Editing an antibody Fv against the RimM PRC barrel

The target was the PRC barrel domain of ribosome maturation factor RimM from Thiobacillus denitrificans: ENEFYWSDLIGLTVMNREGVELGKVDSLMESGAHDLLVVKGRREHLIPFVAAFVGKVDLAGGTVEVDWGEDY

The starting Fv, numbered sequentially along each chain (H: marks heavy residues, L: light, and target residues have no prefix): VH: QVQLPESGPRLVKPSETLSLTCSVSGEFINNQYYIWTWIRQHPGKGLEWIGNILVSGYTDYSPSLKTRLTISIDTSKNQFYLRLNSATAADTAVYYCARLTFVVGYPGSYYDHTVVWGQGTTVTVSS VL: DIVMTQSPLSLPVTPGEPASISCRSSQSLQRFSGRTYLDWYLQKPGQSPQLLIYLVSRRASGVPDRFSGSGSGTYFTLKISRVEAEDVGVYYCMQDFQLPYTFGQGTKVEIK

Here is the predicted structure of the unmutated complex.
């Protein structure tokens, strides 16, 4: 299955599709009908954990790809 | 000040397509934190969520309307749209566009639960 | 779909007196964090809905402290400690726990 425990996501390096490192997953939080990745780097990003924004999760490589602008 | 005026024909014939535009002013629609939303209010009845669109074009539709519903977005015009095919009298309602956010109960965020509603537009489906 | 049921549907009030509206959900609105995703809206005559309360009990910006929300699980209450003439309109509870978002039927508050 493609299920991930929230704890498995903590510490992953978050890369956007432009090749920019946004930071690391600090935590996840609930937000209504959605969950958010809390990503901390140069700034904090709150990335909705939905297929529209979150792509490949590579636990072995320690990364998660997102479709997310670095200025958000 | 952010405003969400709705526009479009106010009278729609049965079997035709109900089409509405939400024009976003005071802010850019191209924002990944926002959930661009259509909600309607039937005469003498309550509110019904129709569907959402994200800046990416990703949509969620009410199951009861899904087969007739298209929501689209044009970031260059700062607008998003509602199209409801095969209109019937049951589609007569006040239609609202709204801006919801992904962030609810996170007070350090600029986006925390900052909900905005349009003023509403009445659409009547009648011969 | 989560069904939201309000009571009463019509609430005539006297200015200066308290008012109370209840809302029941067909399932719990509490997620694993303990947070409960229940909102209250007011639609004043001729206006679009405006958010009053979110997360059961948090007042939205600019909402007077005479409005308070409470409840847990599947049963929720909106209270107005002293009703003012400007509080007339239709009150809706809403869940944003899951899609589709759903609203209660509304409670019409009017001065008797």
């Amino acid at each position: 299955e493609n299920e991930f425990y929230w704890s498995d996501l903590i510490g992953l390096t978050v890369m956007n599709r432009e090749g920019v490192e946004l930071g690391k997953v600090d935590s996840l939080m609930e937000s209504g009908a959605h969950d958010l990745l809390v990503v901390k780097g140069r700034r904090e990003h709150l990335i909705p954990f939905v297929a529209a924004f979150v792509g490949k999760v590579d636990l072995a490589g320690g990364t998660v790809e997102v479709d997310w602008g670095e200025d958000y | 000040q952010v405003q969400l005026p709705e526009s479009g024909p106010r009278l729609v014939k049965p079997s035709e397509t109900l089409s509405l535009t939400c024009s976003v002013s005071g802010e850019f629609i191209n924002n990944q934190y926002y959930i661009w939303t259509w909600i309607r209010q039937h005469p003498g009845k309550g509110l019904e969520w129709i569907g959402n669109i994200l800046v990416s074009g990703y949509t969620d539709y009410s199951p009861s309307l899904k087969t007739r519903l298209t929501i689209s977005i044009d970031t260059s015009k700062n607008q998003f749209y509602l199209r409801l095919n095969s209109a019937t009298a049951a589609d007569t309602a006040v239609y609202y566009c709204a801006r919801l956010t992904f962030v609810v109960g996170y007070p350090g965020s600029y986006y925390d639960h900052t909900v905005v509603w349009g003023q509403g537009t009445t659409v009547t489906v009648s011969s | 779909d989560i069904v939201m049921t309000q009571s009463p549907l019509s609430l005539p009030v006297t200015p200066g007196e308290p008012a109370s509206i209840s809302c029941r959900s067909s399932q719990s609105l509490q997620r694993f964090s303990g947070r409960t995703y229940l909102d209250w809206y007011l639609q004043k005559p001729g206006q679009s809905p405006q958010l009053l309360i979110y997360l059961v009990s948090r007042r939205a910006s600019g909402v007077p402290d005479r409005f308070s929300g409470s409840g847990s699980g599947t049963y929720f209450t909106l209270k107005i400690s002293r009703v003012e003439a400007e509080d007339v309109g239709v009150y809706y509870c809403m869940q944003d726990f899951q899609l589709p978002y759903t609203f209660g039927q509304g409670t019409k508050v009017e001065i008797k």

All structures and binding effects here were computed, not measured.

After H:N31→G, H:G105→D and L:Y101→W, the binder was predicted to hold the target far more loosely than its parent, the starting Fv. Originally H:N31 had no steady contact, H:G105 grazed M29 and L:Y101 grazed A33 and H34. The variant had no reliable pose, and such faint contacts did not explain why.

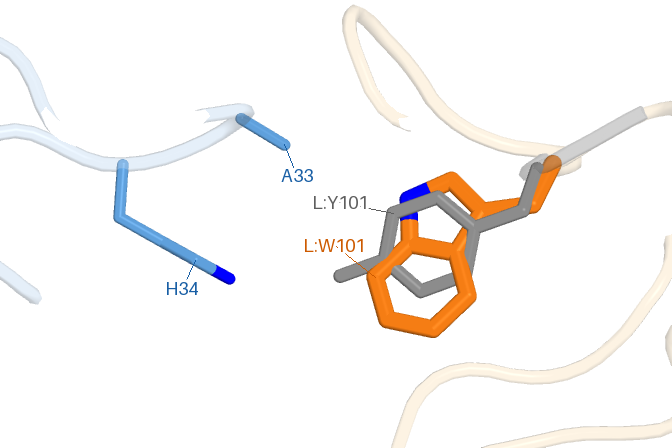
L:Y101→W near A33 and H34, overlaid on the parent's pose, with the old side chain gray, the new one orange and target residues blue. The close-ups each come from a single predicted structure, whose polar contacts are dashed; the discussion ignores those that don't recur across predictions.

The H:Y58→R variant showed much poorer predicted binding. This CDR-H2 tyrosine had no steady contact, yet arginine left the complex without a dependable pose. A flexible, charged side chain may have suited the nearby nonpolar V50 and A52 badly.

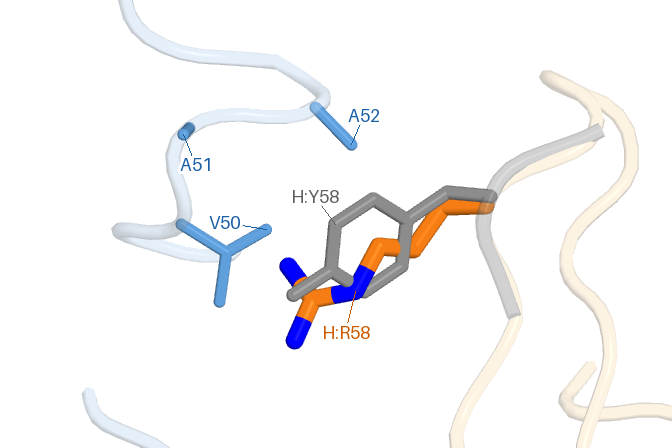
H:Y58→R near V50, A51 and A52, overlaid on the parent's pose.

H:Y33→L, H:F102→N and L:R31→T together shifted modelled binding sharply for the worse. H:Y33 had rested on L46 and H:F102 on H34 and L36, while L:R31 packed against E30, hydrogen-bonded to the G32 backbone and formed a salt bridge with D35. Removing both rings and the charge probably cost too much, and no convincing pose emerged.

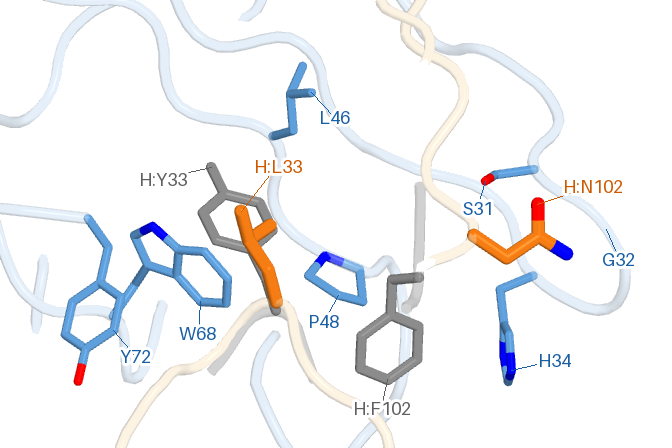
H:F102→N and H:Y33→L with H34, L46 and P48, overlaid on the parent's pose.

H:Y33→F, H:Y106→I and L:L99→F left the binder about as sticky in the prediction, and were not kept. H:F33 covered L46 as tyrosine had, suggesting that the ring sufficed there. H:I106, like its predecessor, found no steady partner. L:F99 turned a light touch on A33 into packing on A33 and H34, without net benefit.

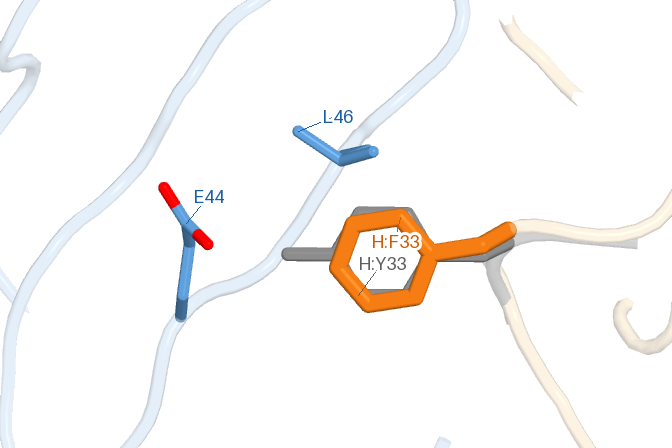
H:Y33→F beside E44 and L46, with the parent overlaid on the new pose.

After H:Q32→V, L:R35→K and L:Y37→K, the computed hold was far looser, with no trustworthy pose. H:Q32 had lacked steady contact and L:R35 only brushed E30, but L:Y37 had lain across E30, S31 and G32. Losing that flat CDR-L1 ring was a plausible cause, though it was not tested alone.

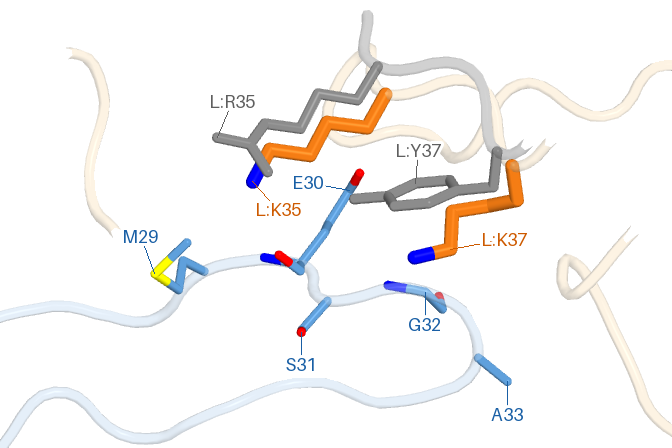
L:Y37→K and L:R35→K near E30, S31 and G32, overlaid on the parent's pose.

The variant with H:V55→F and L:F32→R showed better predicted binding and became the parent. In CDR-H2, H:V55 had made no steady contact, whereas phenylalanine reached W68 and Y72, aromatic partners well suited to another ring. In CDR-L1, L:R32 lay against W6, where L:F32 had merely skimmed E30.

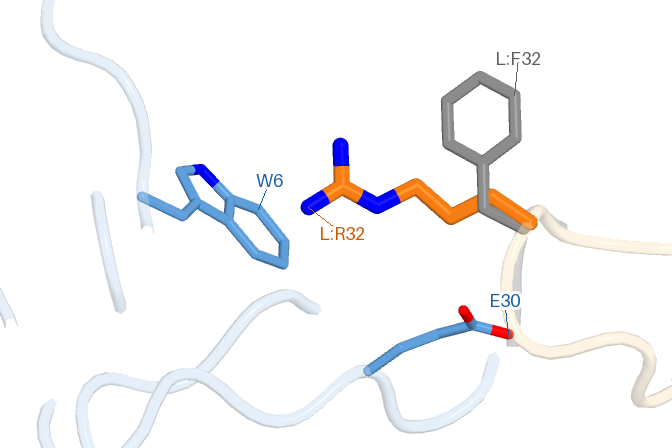
L:F32→R with W6 and E30.

H:Y106→L, L:R31→K and L:R32→P left modelled binding about where it was, and the parent stayed. H:Y106 had by now settled on M29 and V38, contacts that leucine lost. L:K31 kept the E30 packing and G32 hydrogen bond but not the D35 salt bridge, and L:P32 gave up W6. These contacts seemed dispensable in this combination.

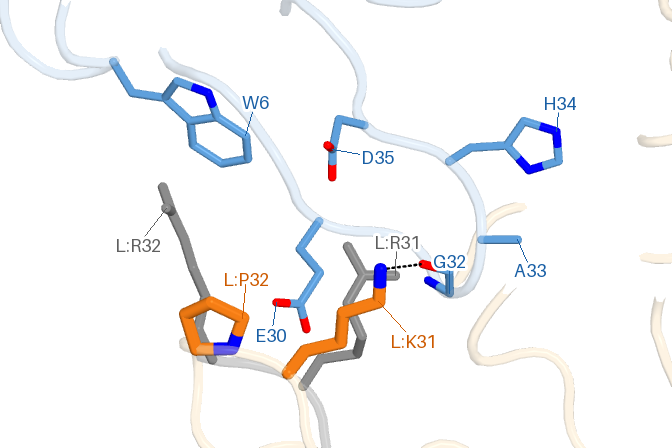
L:R31→K and L:R32→P with W6, E30, G32 and D35.

L:R32→P alone made the binder no more or less sticky in the model, and was not adopted. Proline left W6 and only grazed E30, and L:S33 lost its backbone hydrogen bond to E30. Since the arginine was expendable, the earlier gain probably came from H:F55.

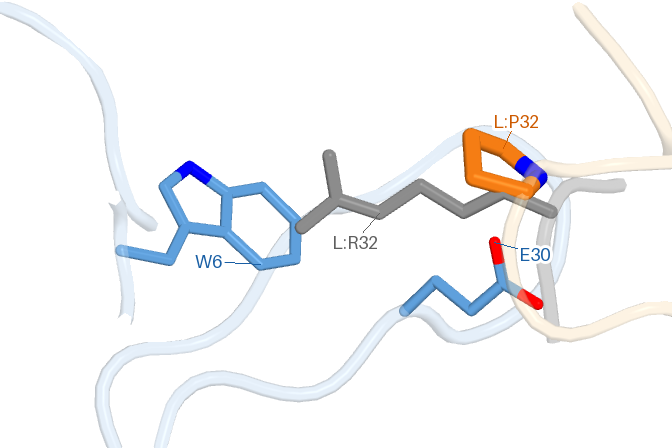
L:R32→P with W6 and E30.

After H:S56→T, the binder was predicted to hold on more tightly, and this design became the parent. Serine had sat against F53 and W68, and threonine reached Y72 as well. Its extra methyl group likely filled out the fit against this aromatic patch.

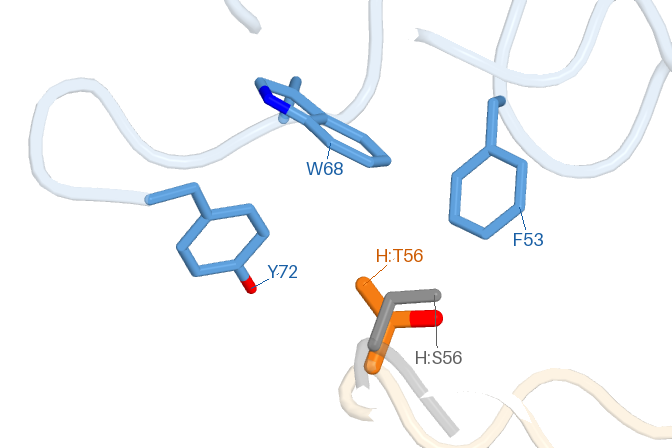
H:S56→T with F53, W68 and Y72.

The design with H:F102→W, L:Y37→L and L:D96→I showed poorer computed binding. Tryptophan added A33 and P48 to phenylalanine's contacts with S31, H34 and L36. But L:L37 lost tyrosine's packing along E30 to G32 and its hydrogen bond to E30, while L:I96 lost a backbone hydrogen bond to A33. These losses, with that of the D35 salt bridge, may have outweighed the larger ring.

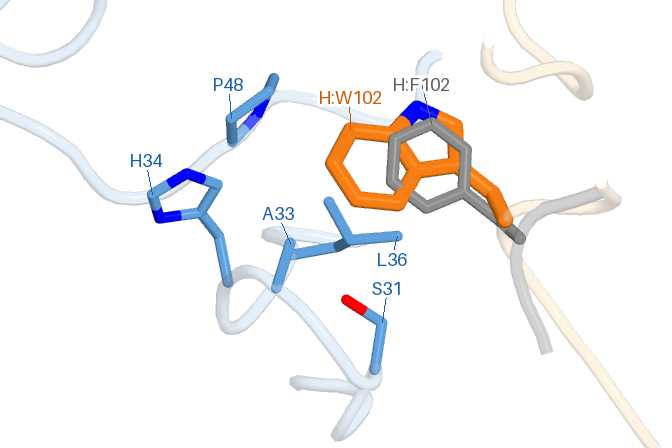
H:F102→W with S31, A33, H34, L36 and P48.

H:F102→L, H:Y110→S and L:R31→K shifted predicted binding favorably, and all were carried forward. H:L102 kept only L36, L:K31 kept only E30, and H:110 had no steady contact before or after. Meanwhile H:V103 came to pack on M29 and L36, and H:Y58 on H34. The smaller side chains may have let their neighbors settle closer, but no single edit could be credited.

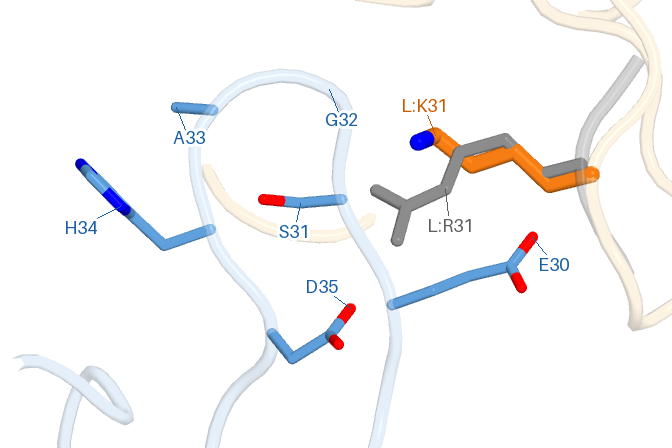
L:R31→K beside the target stretch from E30 to D35.

H:F55→I and L:F97→L rendered the binder far less sticky in the prediction. Isoleucine lost the packing on W68 and Y72, while L:L97 brushed G32 much as phenylalanine had, along with A33. Like the original valine, a branched aliphatic side chain at H:55 apparently could not reach the target's rings.

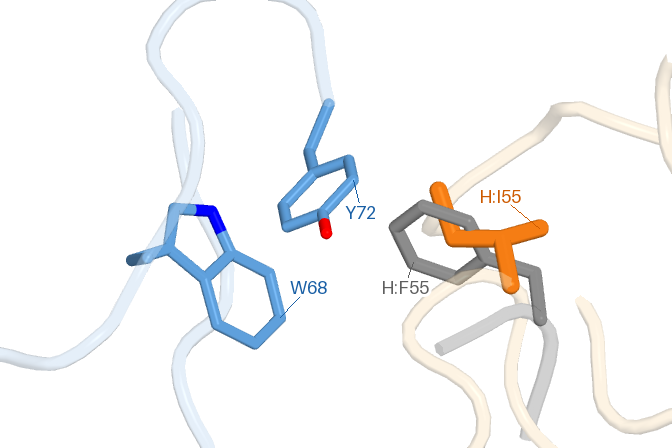
H:F55→I with W68 and Y72.

After H:Q32→G, H:Y33→N and L:S33→T, the modelled grip was much looser. In this parent, H:Q32 hydrogen-bonded to the backbone of E44 and L46 and packed on H45 and L46, all of which glycine lost. H:N33 dropped tyrosine's hydrogen bond to E44 and hardly reached L46. L:T33 kept its bond to E30 and added packing, so the damage probably lay in CDR-H1.

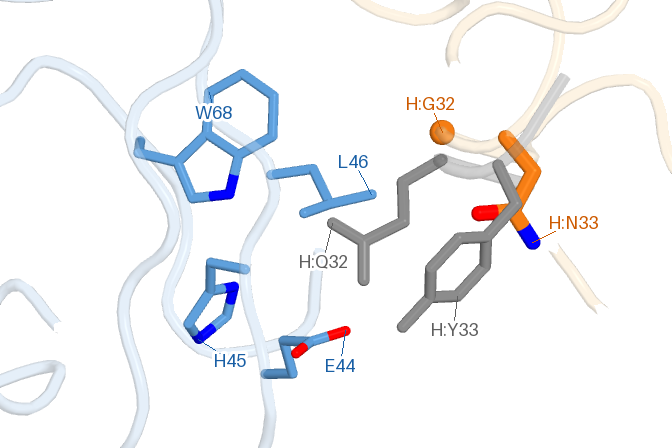
H:Q32→G and H:Y33→N with E44, H45 and L46.

The variant with L:F97→H and L:L99→S showed far poorer predicted binding. L:97 stayed at the fringe of G32, now grazing A33 too, but L:S99 lost leucine's packing on A33, and H:D60 lost its hydrogen bond to H34. Since phenylalanine had been tolerated at L:99, this CDR-L3 position may need nonpolar bulk.

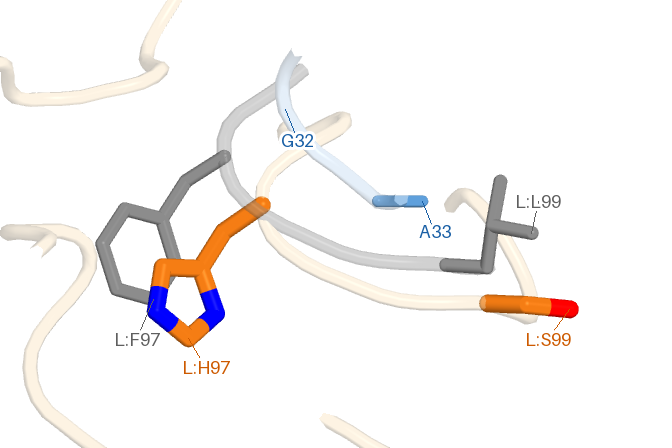
L:L99→S and L:F97→H with G32 and A33.

H:Y106→E and L:R32→H shifted computed binding unfavorably. H:Y106 had packed on M29 and hydrogen-bonded to the E30 backbone, and glutamate did neither, while L:32 just skimmed E30 either way. Leucine and isoleucine had been tolerated at H:106 in earlier parents, so the trouble may have been placing an acid near greasy M29 and acidic E30.

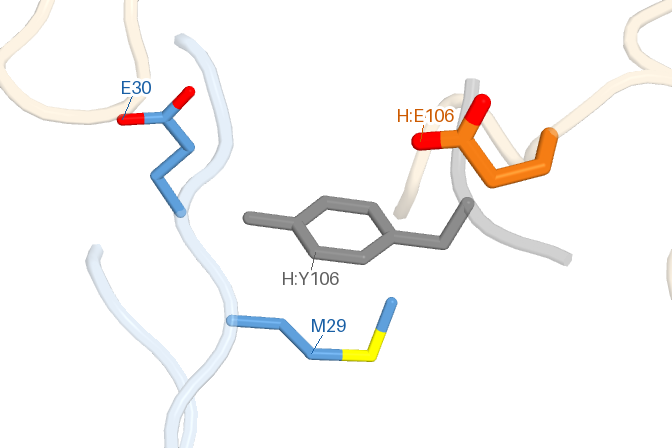
H:Y106→E with M29 and E30.

H:V103→S and L:F97→I made the binder less sticky in the model. Valine had nestled against M29 and L36, which the smaller, polar serine only grazed, while L:I97 remained peripheral. Lost hydrophobic packing was the likely cost, although every design that replaced L:F97 fared worse, so that ring may have mattered too.

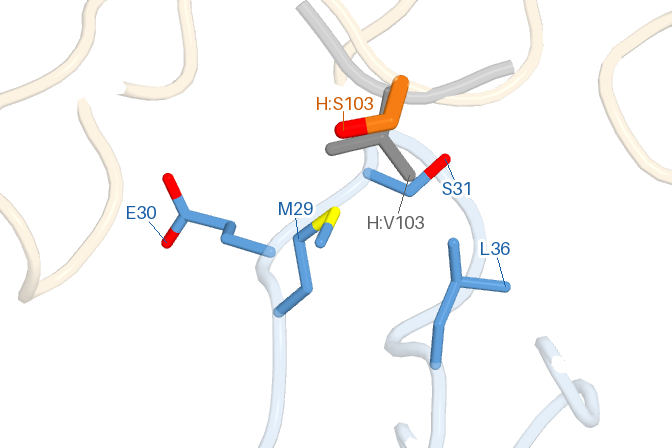
H:V103→S with M29, E30, S31 and L36.

After L:R35→V, the binder was expected to hold on more loosely. Arginine had only brushed E30, and valine made no steady contact. Elsewhere, L:Y37 lost its packing on E30, H:Y106 its bond to the E30 backbone and H:Y111 its packing on M29. The arginine may have helped organize this region, or offered a favorable charge near E30.

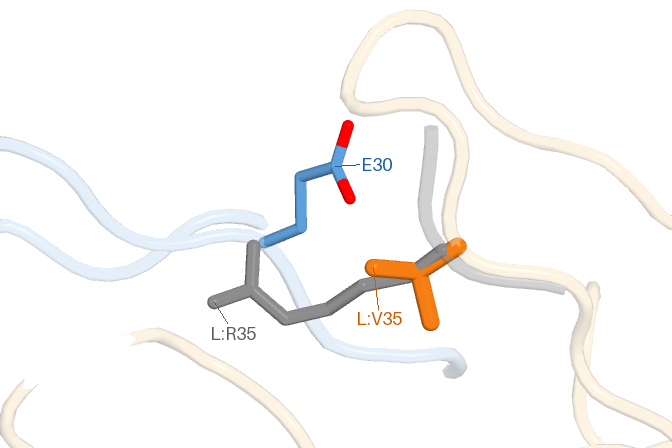
L:R35→V near E30.

The design with H:Q32→E and H:Y106→S showed much poorer predicted binding. Glutamate cannot donate hydrogen bonds as glutamine's amide does. It lost the bonds to the E44 and L46 backbone and put a negative charge close to E44. H:S106 retained only a faint touch on M29, so both edits plausibly hurt.

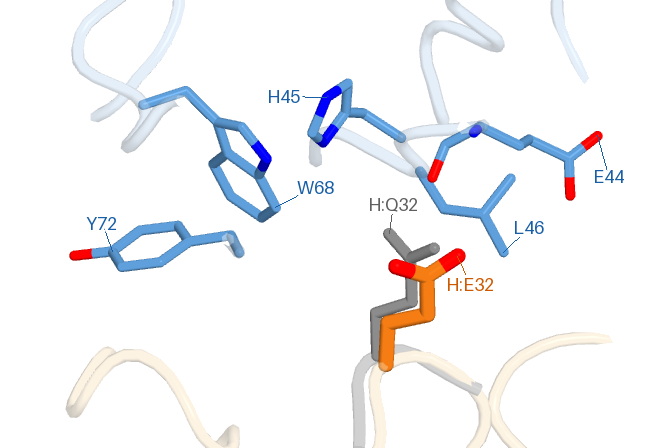
H:Q32→E with E44, H45 and L46.

The best design combined H:V55→F, H:S56→T, H:F102→L, H:Y110→S, L:R31→K and L:F32→R. It had a confidently modelled interface and was predicted to bind far better than the starting Fv: VH: QVQLPESGPRLVKPSETLSLTCSVSGEFINNQYYIWTWIRQHPGKGLEWIGNILFTGYTDYSPSLKTRLTISIDTSKNQFYLRLNSATAADTAVYYCARLTLVVGYPGSSYDHTVVWGQGTTVTVSS VL: DIVMTQSPLSLPVTPGEPASISCRSSQSLQKRSGRTYLDWYLQKPGQSPQLLIYLVSRRASGVPDRFSGSGSGTYFTLKISRVEAEDVGVYYCMQDFQLPYTFGQGTKVEIK

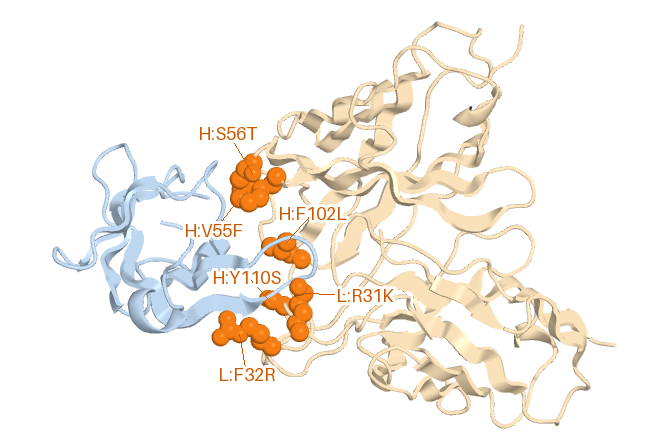
The final complex, with the target pale blue, the binder pale orange and side chains that differ from the start as orange spheres.

The predictions favored covering the target's aromatic patch of F53, W68 and Y72 with a ring at H:55 and threonine at H:56, while H:Y58 lay against H34, V50, A52 and F53. Around M29 and L36 they favored moderate nonpolar side chains at H:102 and H:103, and a large uncharged one at H:106. The strand from E44 to L46 suited glutamine at H:32 for backbone hydrogen bonds and an aromatic ring at H:33. Around E30, the preferred partners were L:Y37, a hydroxyl at L:33, lysine or arginine at L:31 and arginine at L:35, with nonpolar bulk at L:99 for A33.

The models argued against new acids near E30 or E44, arginine at H:58, and small polar replacements for residues packing on M29, L36, L46 or A33. Many of these preferences came from combined edits and remained inferences. The clearest single-edit evidence favored H:T56, H:Y58 and L:R35.